# Changes to an antibody Fv against a DUF3791 domain-containing protein

Target, a DUF3791 domain-containing protein from Eubacteriales: MRKDAKQYMLSVVETIIKKYNLSEIESYRLVKYSFLYDSLVKFPDETFHDDIETNADIIYGDYISENLLKM

Starting Fv, numbered sequentially along each chain: VH: QVQLPESGPRLVKPSETLSLTCSVSGESTLNDDYEWTWIRQHPGKGLEWIGNIIYTGRTVYSPSLKTRLTISIDTSKNQFYLRLNSATAADTAVYYCARASPPDGLPYYFYLRIDVWGQGTTVTVSS VL: DIVMTQSPLSLPVTPGEPASISCRSSQSLLTSRGNNPLDWYLQKPGQSPQLLIYLASNRFSGVPDRFSGSGSGTYFTLKISRVEAEDVGVYYCMQNFVFPYTFGQGTKVEIK

The predicted pose of the binder on its target:
């Protein structure tokens, strides 16, 4: 993964930590195993135009849907 | 052929800091697929998970130890570390470092299993 | 915290006979995807633990097919179809569904 794409990914992780108060490692896992990781590997320049907070909200929303009673 | 030898002092006095090093060989701690783990085993008792760390330095800690616990990583030395402050006799245990890895073939799957364990090092907390 | 409870705590066996170990969790481990994040480890005498089974029923690489895992939700079983002398040691279940990860108290398997 390109260095700038990795920085974008880590910014999404940080947003999940701050906005949803999810543990650092769980937030990292959510982003790493999400659609966004694939997008950043394959189409980084296109992906940078997407809003970081919007991607964080989508990834966290998918997590909640998978584990509805966990949170 | 991944190996995870633990090292550090075997005797720690009460109230002092327990400090251990895990030296990773056969795999890079920069590999973002893996998490690096500390686990301990009390005398005559079972296993207790301590915490995980990733290459960014982010961690998750057992809540029972969190207030005394620091796990850190130095990817340039391919090592990660355990510090447990204010040691007591209850911290006497065999300490393992280990690797947690994802199951094959599922990019959205993140229930990591502990697939490589160090040989363990005994730490005794005693006057 | 999810409490993991193993039974029996001690299991004397005769080589060639089957063995069965159970593990119960205080909360369901069944995910919305239908998996159960429940691993089994064996610690042979004088050795570090080793992974046997992950996600309740999958054998880890190199683990003999006499070992099988089953169960879902709150009740899980590890079975050895024919115990061999090398199978002695302490067996642990562990849940890796939620932090903190927690182990069962262990089941000591030994030749009687």
């Amino acid at each position: 993964m390109r260095k700038d794409a990795k920085q974008y990914m880590l910014s999404v992780v940080e947003t999940i930590i701050k906005k949803y108060n999810l543990s650092e490692i769980e937030s990292y896992r959510l982003v790493k195993y999400s659609f966004l990781y694939d997008s950043l590997v394959k189409f980084p320049d296109e992906t940078f135009h997407d809003d970081i907070e919007t991607n964080a909200d989508i990834i966290y929303g998918d997590y909640i849907s998978e584990n509805l009673l966990k949170m | 052929q991944v190996q995870l030898p633990e090292s550090g002092p075997r005797l720690v006095k009460p109230s002092e800091t327990l400090s251990l090093t895990c030296s990773v060989s056969g795999e890079s701690t920069l590999n973002d697929d893996y998490e690096w783990t500390w686990i301990r085993q009390h005398p005559g008792k079972g296993l207790e998970w301590i915490g995980n760390i990733i290459y960014t330095g982010r961690t998750v800690y057992s809540p029972s130890l969190k207030t005394r616990l620091t796990i850190s990583i130095d990817t340039s030395k391919n090592q990660f570390y355990l510090r447990l402050n204010s040691a007591t006799a209850a911290d006497t245990a065999v300490y393992y470092c280990a690797r947690a890895s994802p199951p094959d073939g599922l990019p959205y799957y993140f229930y990591l299993r502990i697939d490589v364990w160090g040989q363990g090092t005994t730490v005794t907390v005693s006057s | 915290d999810i409490v993991m409870t193993q039974s029996p705590l001690s299991l004397p066996v005769t080589p060639g006979e089957p063995a069965s170990i159970s593990c119960r969790s205080s909360q369901s481990l069944l995910t919305s995807r239908g998996n159960n994040p429940l691993d089994w480890y064996l610690q042979k005498p004088g050795q570090s633990p080793q992974l046997l089974i992950y996600l309740a029923s999958n054998r880890f690489s190199g683990v003999p097919d006499r070992f099988s895992g089953s169960g879902s939700g709150t009740y899980f079983t590890l079975k050895i179809s024919r115990v061999e002398a090398e199978d002695v040691g302490v067996y642990y279940c562990m849940q890796n569904f939620v932090f903190p990860y927690t182990f069962g108290q262990g089941t000591k398997v030994e030749i009687k």

All structures, and all gains, losses and neutral effects on binding, were computed rather than measured.

## Step 1: VH V60I + P107W

The V60I + P107W variant was predicted to bind worse than the starting design and was dropped. VH Val60 (CDR-H2) had rested against target Ile25, while VH Pro107 (CDR-H3) had only grazed target Tyr33. Both replacements added bulk, but the variant could not be placed reliably, and neither change was tested alone.

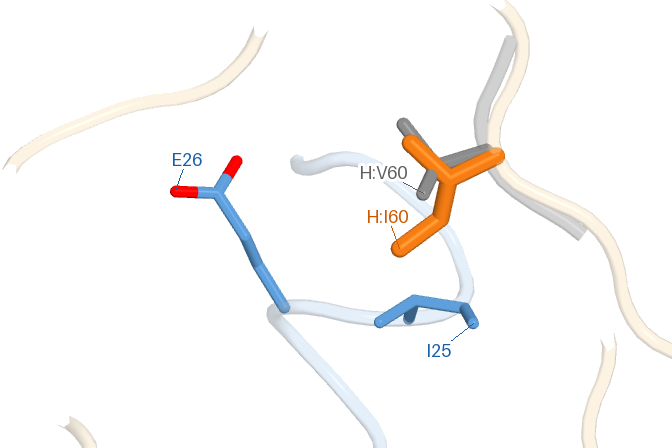
VH V60I is overlaid on the earlier pose near target Ile25 and Glu26, with the old side chain gray, the new one orange and target residues blue. Only one of the repeated predictions is pictured each time, with dashes for its possible hydrogen bonds; the discussion ignores those that don't recur across predictions.

## Step 2: VH L112Y

In the L112Y variant, predicted recognition of the target was better, and it became the running best. VH Leu112 (CDR-H3) had packed against target Arg29. Tyrosine kept that contact and also reached target Tyr33, adding packing and a hydrogen bond. These gains apparently outweighed hydrogen bonds lost from the VH Asp32 backbone to target Tyr28 and from VL Ser32 to target Glu66.

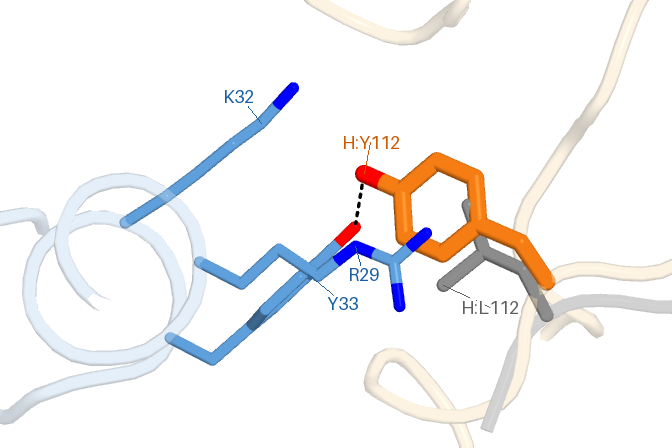
VH L112Y is shown with target Arg29, Lys32 and Tyr33.

## Step 3: VH D32T + I54M

In the presence of D32T + I54M, predicted binding was greatly diminished, and the pair was discarded. VH Asp32 (CDR-H1) had formed a salt bridge and a backbone hydrogen bond with target Lys32, and VH Ile54 (CDR-H2) had lain against target Ile25 and Tyr28. Threonine removed a charge and methionine altered a hydrophobic contact, but no dependable model showed which mattered.

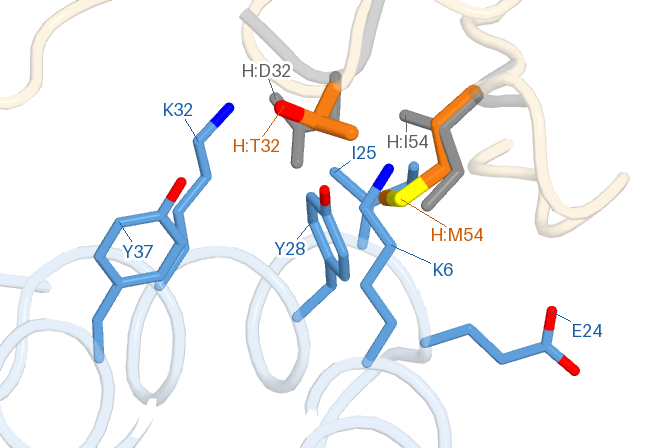
VH D32T + I54M is overlaid on the earlier pose near target Ile25, Tyr28 and Lys32.

## Step 4: VH I54M

Upon I54M alone, the complex was predicted to form far less readily, so VH Ile54 stayed. This change was enough to produce a large loss without D32T. The variant's placement was uncertain, but the surface formed by target Ile25 and Tyr28 may have suited compact, branched isoleucine better than a longer, flexible side chain.

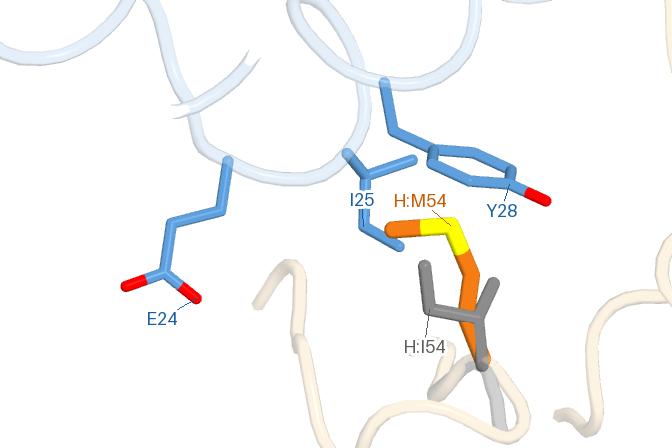
VH I54M is overlaid on the earlier pose near target Glu24, Ile25 and Tyr28.

## Step 5: VL V98I

The computed effect of V98I on binding was about neutral, and the running best was unchanged. VL Val98 (CDR-L3) had packed against Lys70, in a loop at the target's C-terminus, whereas isoleucine made no persistent contact. That packing therefore seemed to contribute little.

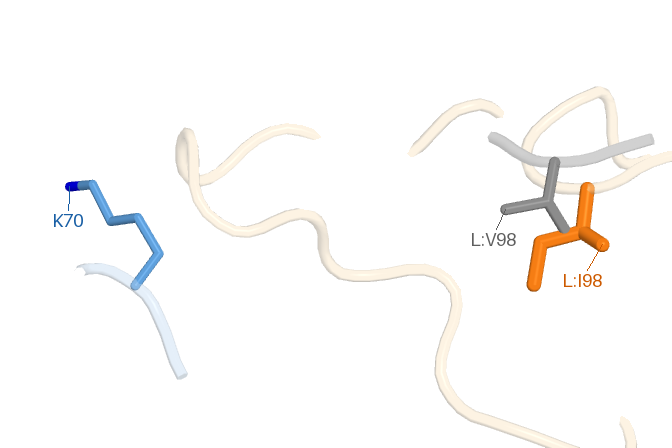
VL V98I is shown with target Lys70.

## Step 6: VH D33Q

Put simply, D33Q was predicted to leave the Fv sticking about as tightly as before, and it was not adopted. VH Asp33 (CDR-H1) had formed a salt bridge with target Lys32, which neutral glutamine only brushed. The bridge appeared dispensable, perhaps because neighboring VH Asp32 also paired with that lysine.

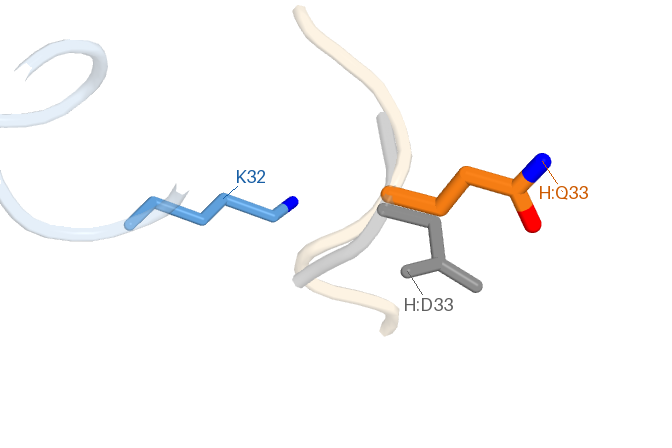
VH D33Q is shown with target Lys32.

## Step 7: VH D33A + R58E

The D33A + R58E variant brought no clear predicted gain or loss and was set aside. VH Ala33 gave up the salt bridge to target Lys32. VH Arg58 (CDR-H2) had bridged to target Glu14 and Glu24 and packed against Ile17 and Glu24; glutamate kept only the Glu24 packing. The VH Asp32 bridge to target Lys32 and VH Tyr55 packing on target Tyr28 also disappeared. The contacts did not explain why so many losses were tolerated.

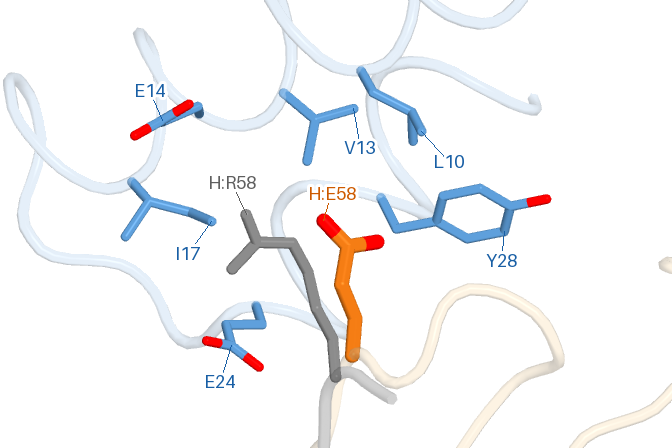
VH R58E is shown with target Glu14, Ile17, Glu24 and Tyr28.

## Step 8: VH D33N

In the D33N variant, predicted recognition was essentially intact, and the running best stood. Asparagine preserved the size of VH Asp33 but not its charge, reducing the salt bridge with target Lys32 to a glancing contact. As with glutamine and alanine, the result suggested that this position did not need an acid.

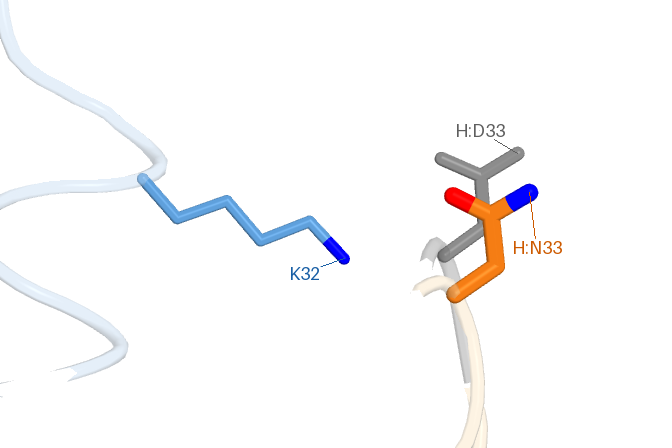
VH D33N is shown with target Lys32.

## Step 9: VH Y109I + VL V98Y

In the presence of Y109I + V98Y, modelled binding was sharply diminished, and neither change was kept. VH Tyr109 (CDR-H3) had packed against target Tyr33, and VL Val98 against target Lys70. The pair removed a ring at one site and added one at the other. With no trustworthy arrangement of the complex, the loss could not be assigned to either.

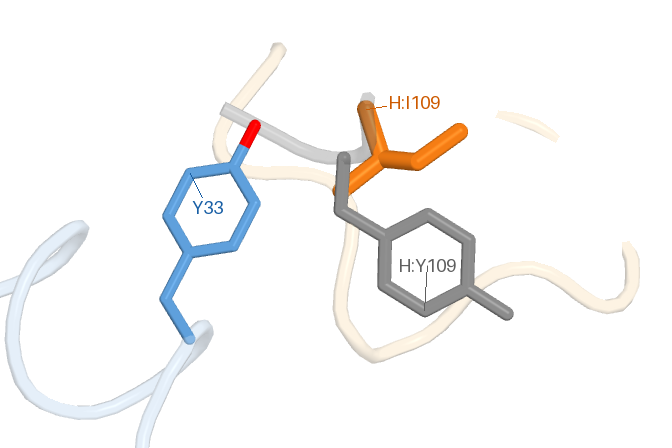
VH Y109I is shown with target Tyr33.

## Step 10: VH Y112R

Upon Y112R, the complex was expected to form much less readily, and VH Tyr112 was retained. Its ring had packed against target Arg29 and Tyr33, with a hydrogen bond to the latter. The variant's geometry was unresolved, but arginine would have brought a positive charge near target Arg29 and Lys32. Repulsion was a plausible cause, since uncharged leucine and tyrosine had both been accommodated.

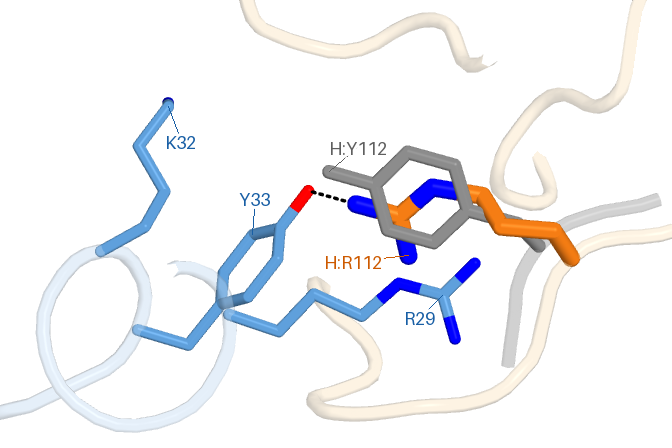
VH Y112R is shown with target Arg29, Lys32 and Tyr33.

## Step 11: VH T56S + Y111H

The predicted effect of T56S + Y111H was detrimental, and the pair was rejected. VH Thr56 (CDR-H2) had packed against target Leu10, while VH Tyr111 (CDR-H3) had made only marginal contact with target Leu68. Serine lacked a methyl group that may have served the leucine contact, but the variant's binding mode was unclear and the two effects were not separated.

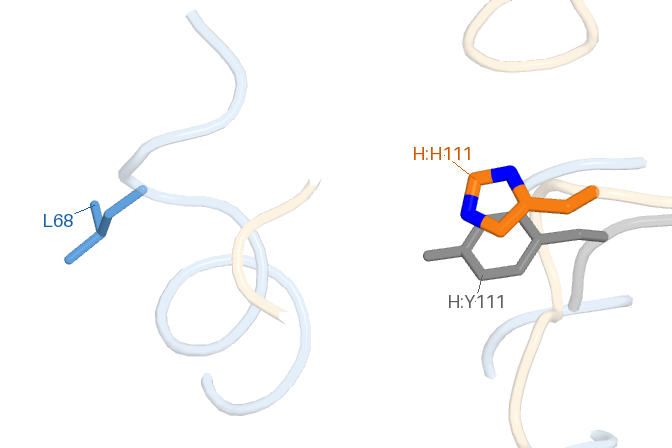
VH Y111H is shown with target Leu68.

## Step 12: VL F97L

In short, F97L left the Fv predicted to hold the target much as before, and it was not carried forward. VL Phe97 (CDR-L3) had lain against target Lys70, whereas the smaller leucine had no lasting contact. Together with V98I, this suggested that packing on the target's tail was of minor importance.

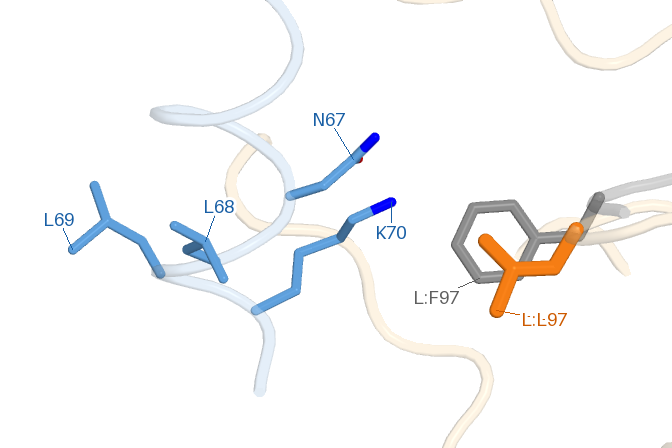
VL F97L is shown with target Asn67, Leu68, Leu69 and Lys70.

## Step 13: VH D32Y + Y111K

The D32Y + Y111K variant was predicted to bind far worse and was dropped. Tyrosine replaced VH Asp32, which had held target Lys32 by a salt bridge and a backbone hydrogen bond. Lysine replaced VH Tyr111, which had scarcely reached target Leu68. Both changes made the Fv more positive, but no reliable structure emerged and the cause remained open.

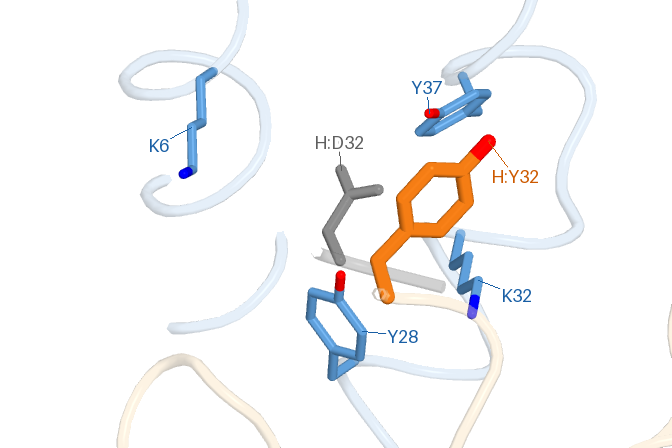
VH D32Y is shown with target Lys6, Tyr28, Lys32 and Tyr37.

## Step 14: VH Y109R + F110P

In the Y109R + F110P variant, predicted recognition was better, making it the new running best. VH Tyr109 had packed against target Tyr33, whereas arginine lay against target Tyr63. VH Phe110, also in CDR-H3, had contacted target Arg29, Leu30 and Leu69, with a backbone hydrogen bond to Arg29; proline instead packed against Tyr33.

The salt bridges from VH Asp32 and Asp33 to target Lys32 were lost, as was a hydrogen bond from VL Ser32 to the backbone of target Glu66. The contacts alone did not explain the gain. Proline may have stiffened the loop, and arginine may have suited the nearby acidic Glu66, but neither was tested alone.

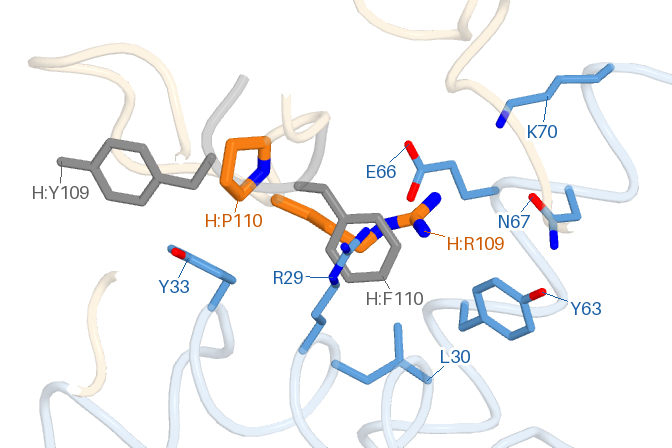
VH Y109R + F110P is shown with target Arg29, Leu30, Tyr33, Tyr63 and Glu66.

## Step 15: VH Y111E + VL F99K

In the presence of Y111E + F99K, computed binding fell steeply, and both changes were discarded. VH Tyr111 had only skimmed target Lys70, whereas VL Phe99 (CDR-L3) had covered target Ile25, Glu26 and Arg29. Replacing that broad aromatic contact with a charge was a plausible cause, although the variant could not be positioned with confidence and Y111E may have contributed.

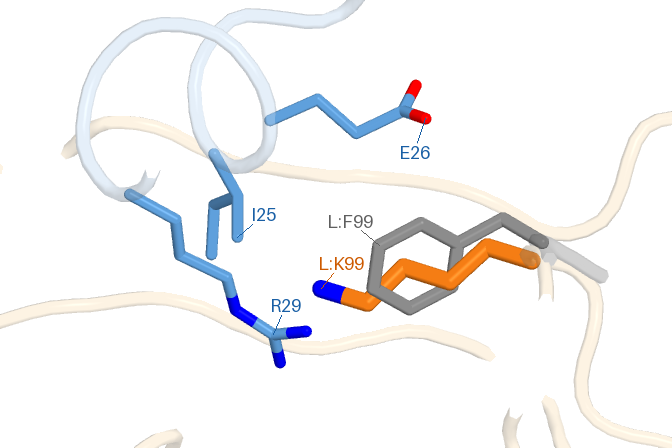
VL F99K is overlaid on the earlier pose near target Ile25, Glu26 and Arg29.

## Step 16: VH D33L + VL F99L

Upon D33L + F99L, the complex was predicted to form far less readily, and the running best was kept. VH Asp33 by then had little contact with target Lys32, while VL Phe99 still packed against target Ile25, Glu26 and Arg29. No credible pose was obtained. Earlier tolerance at VH position 33 pointed toward the loss of the phenylalanine ring, though F99L was not isolated.

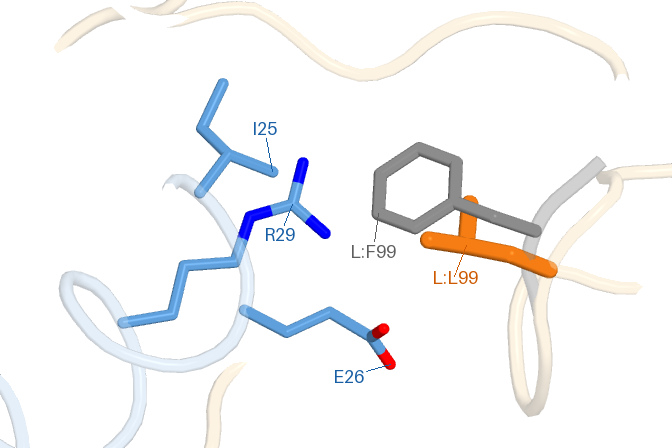
VL F99L is shown with target Ile25, Glu26 and Arg29.

## Step 17: VH R58Y

The predicted effect of R58Y was strongly favorable, and the variant became the running best. VH Arg58 had formed salt bridges with target Glu14 and Glu24 and packed against Ile17 and Glu24. Tyrosine packed against target Val13, Glu14, Ile17, Glu24 and Tyr28, and hydrogen-bonded to Glu14. Neighboring VH Thr59 gained a hydrogen bond to target Glu24 and a backbone-to-backbone one with Ile25, while VH Tyr55 lost its packing on target Tyr28.

Despite its glutamates, this partly hydrophobic site seemed to reward broad packing more than charge pairing, consistent with the tolerance of glutamate in step 7.

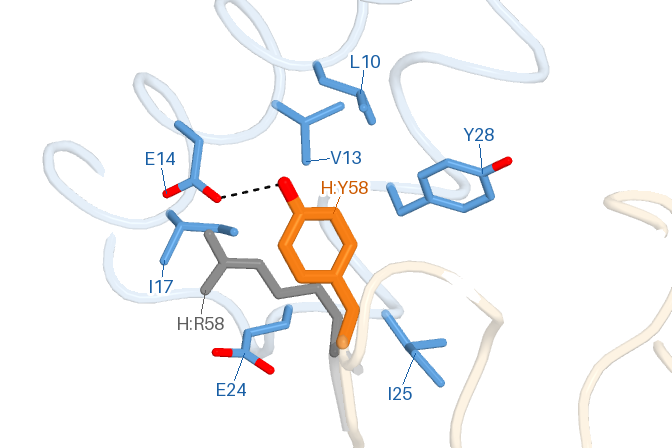
VH R58Y is shown with target Val13, Glu14, Ile17, Glu24 and Tyr28.

## Step 18: VH I54R

Put simply, I54R was predicted to make the Fv stick much less tightly, and it was not kept. A long, charged side chain replaced VH Ile54, which had packed against target Ile25 and Tyr28. The resulting pose was uncertain, but the similar loss with uncharged methionine suggested that shape mattered here, beyond any effect of charge.

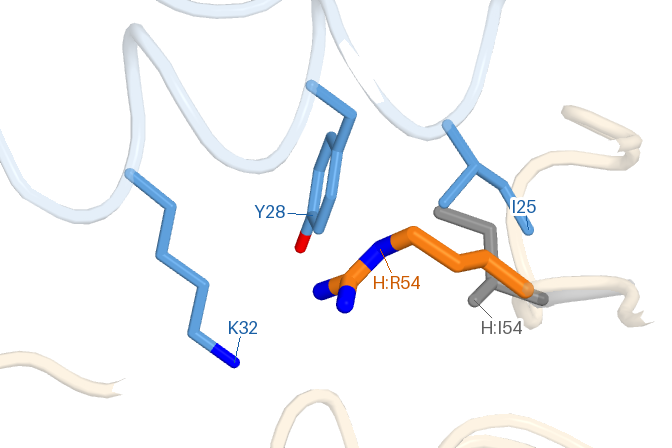
VH I54R is overlaid on the earlier pose near target Ile25, Tyr28 and Lys32.

## The design with VH R58Y + Y109R + F110P + L112Y

The best design overall came from step 17 and was predicted to bind far better than the start, with a confidently modelled interface.

Final Fv: VH: QVQLPESGPRLVKPSETLSLTCSVSGESTLNDDYEWTWIRQHPGKGLEWIGNIIYTGYTVYSPSLKTRLTISIDTSKNQFYLRLNSATAADTAVYYCARASPPDGLPYRPYYRIDVWGQGTTVTVSS VL: DIVMTQSPLSLPVTPGEPASISCRSSQSLLTSRGNNPLDWYLQKPGQSPQLLIYLASNRFSGVPDRFSGSGSGTYFTLKISRVEAEDVGVYYCMQNFVFPYTFGQGTKVEIK

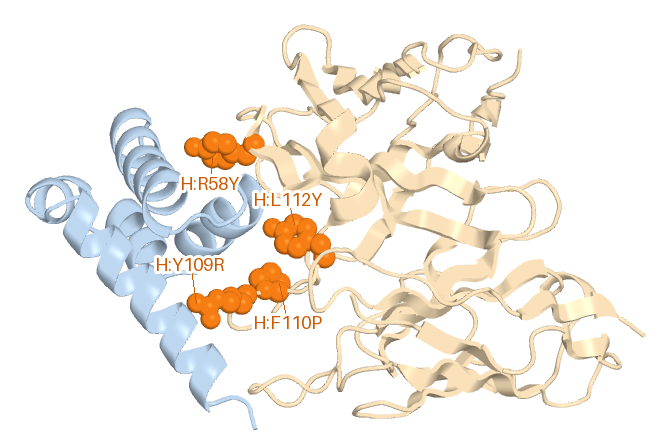
The whole final complex is shown with the target pale blue, the Fv pale orange and side chains that differ from the start as orange spheres.

## What the predictions favored against this target

The predictions favored hydrophobic and aromatic packing along the target helix spanning Glu24 to Tyr33. Branched VH Ile54 suited target Ile25 and Tyr28, and aromatic VL Phe99 covered Ile25, Glu26 and Arg29. Tyrosine, offering both a ring and a hydroxyl, gave the clearest gains: at VH 58, among target Val13, Glu14, Ile17, Glu24 and Tyr28, and at VH 112, against target Arg29 and Tyr33. VH Arg109 and Pro110 were favored as a pair, ending with a salt bridge to target Glu66 and packing on Tyr33, respectively.

In the final model, VH Glu35 and VL Tyr101 also made polar contacts with target Arg29, VL Ser32 and Arg33 engaged target Glu66, and VH Asp32 bridged to target Lys6, although none of these was tested individually. VH 33 and VL 97 and 98 tolerated some substitutions without benefit.

The predictions argued against long, flexible side chains at VH 54 and against arginine at VH 112. With less certainty, because the changes came in pairs, they also argued against replacing VL Phe99, VH Asp32 or VH Tyr111.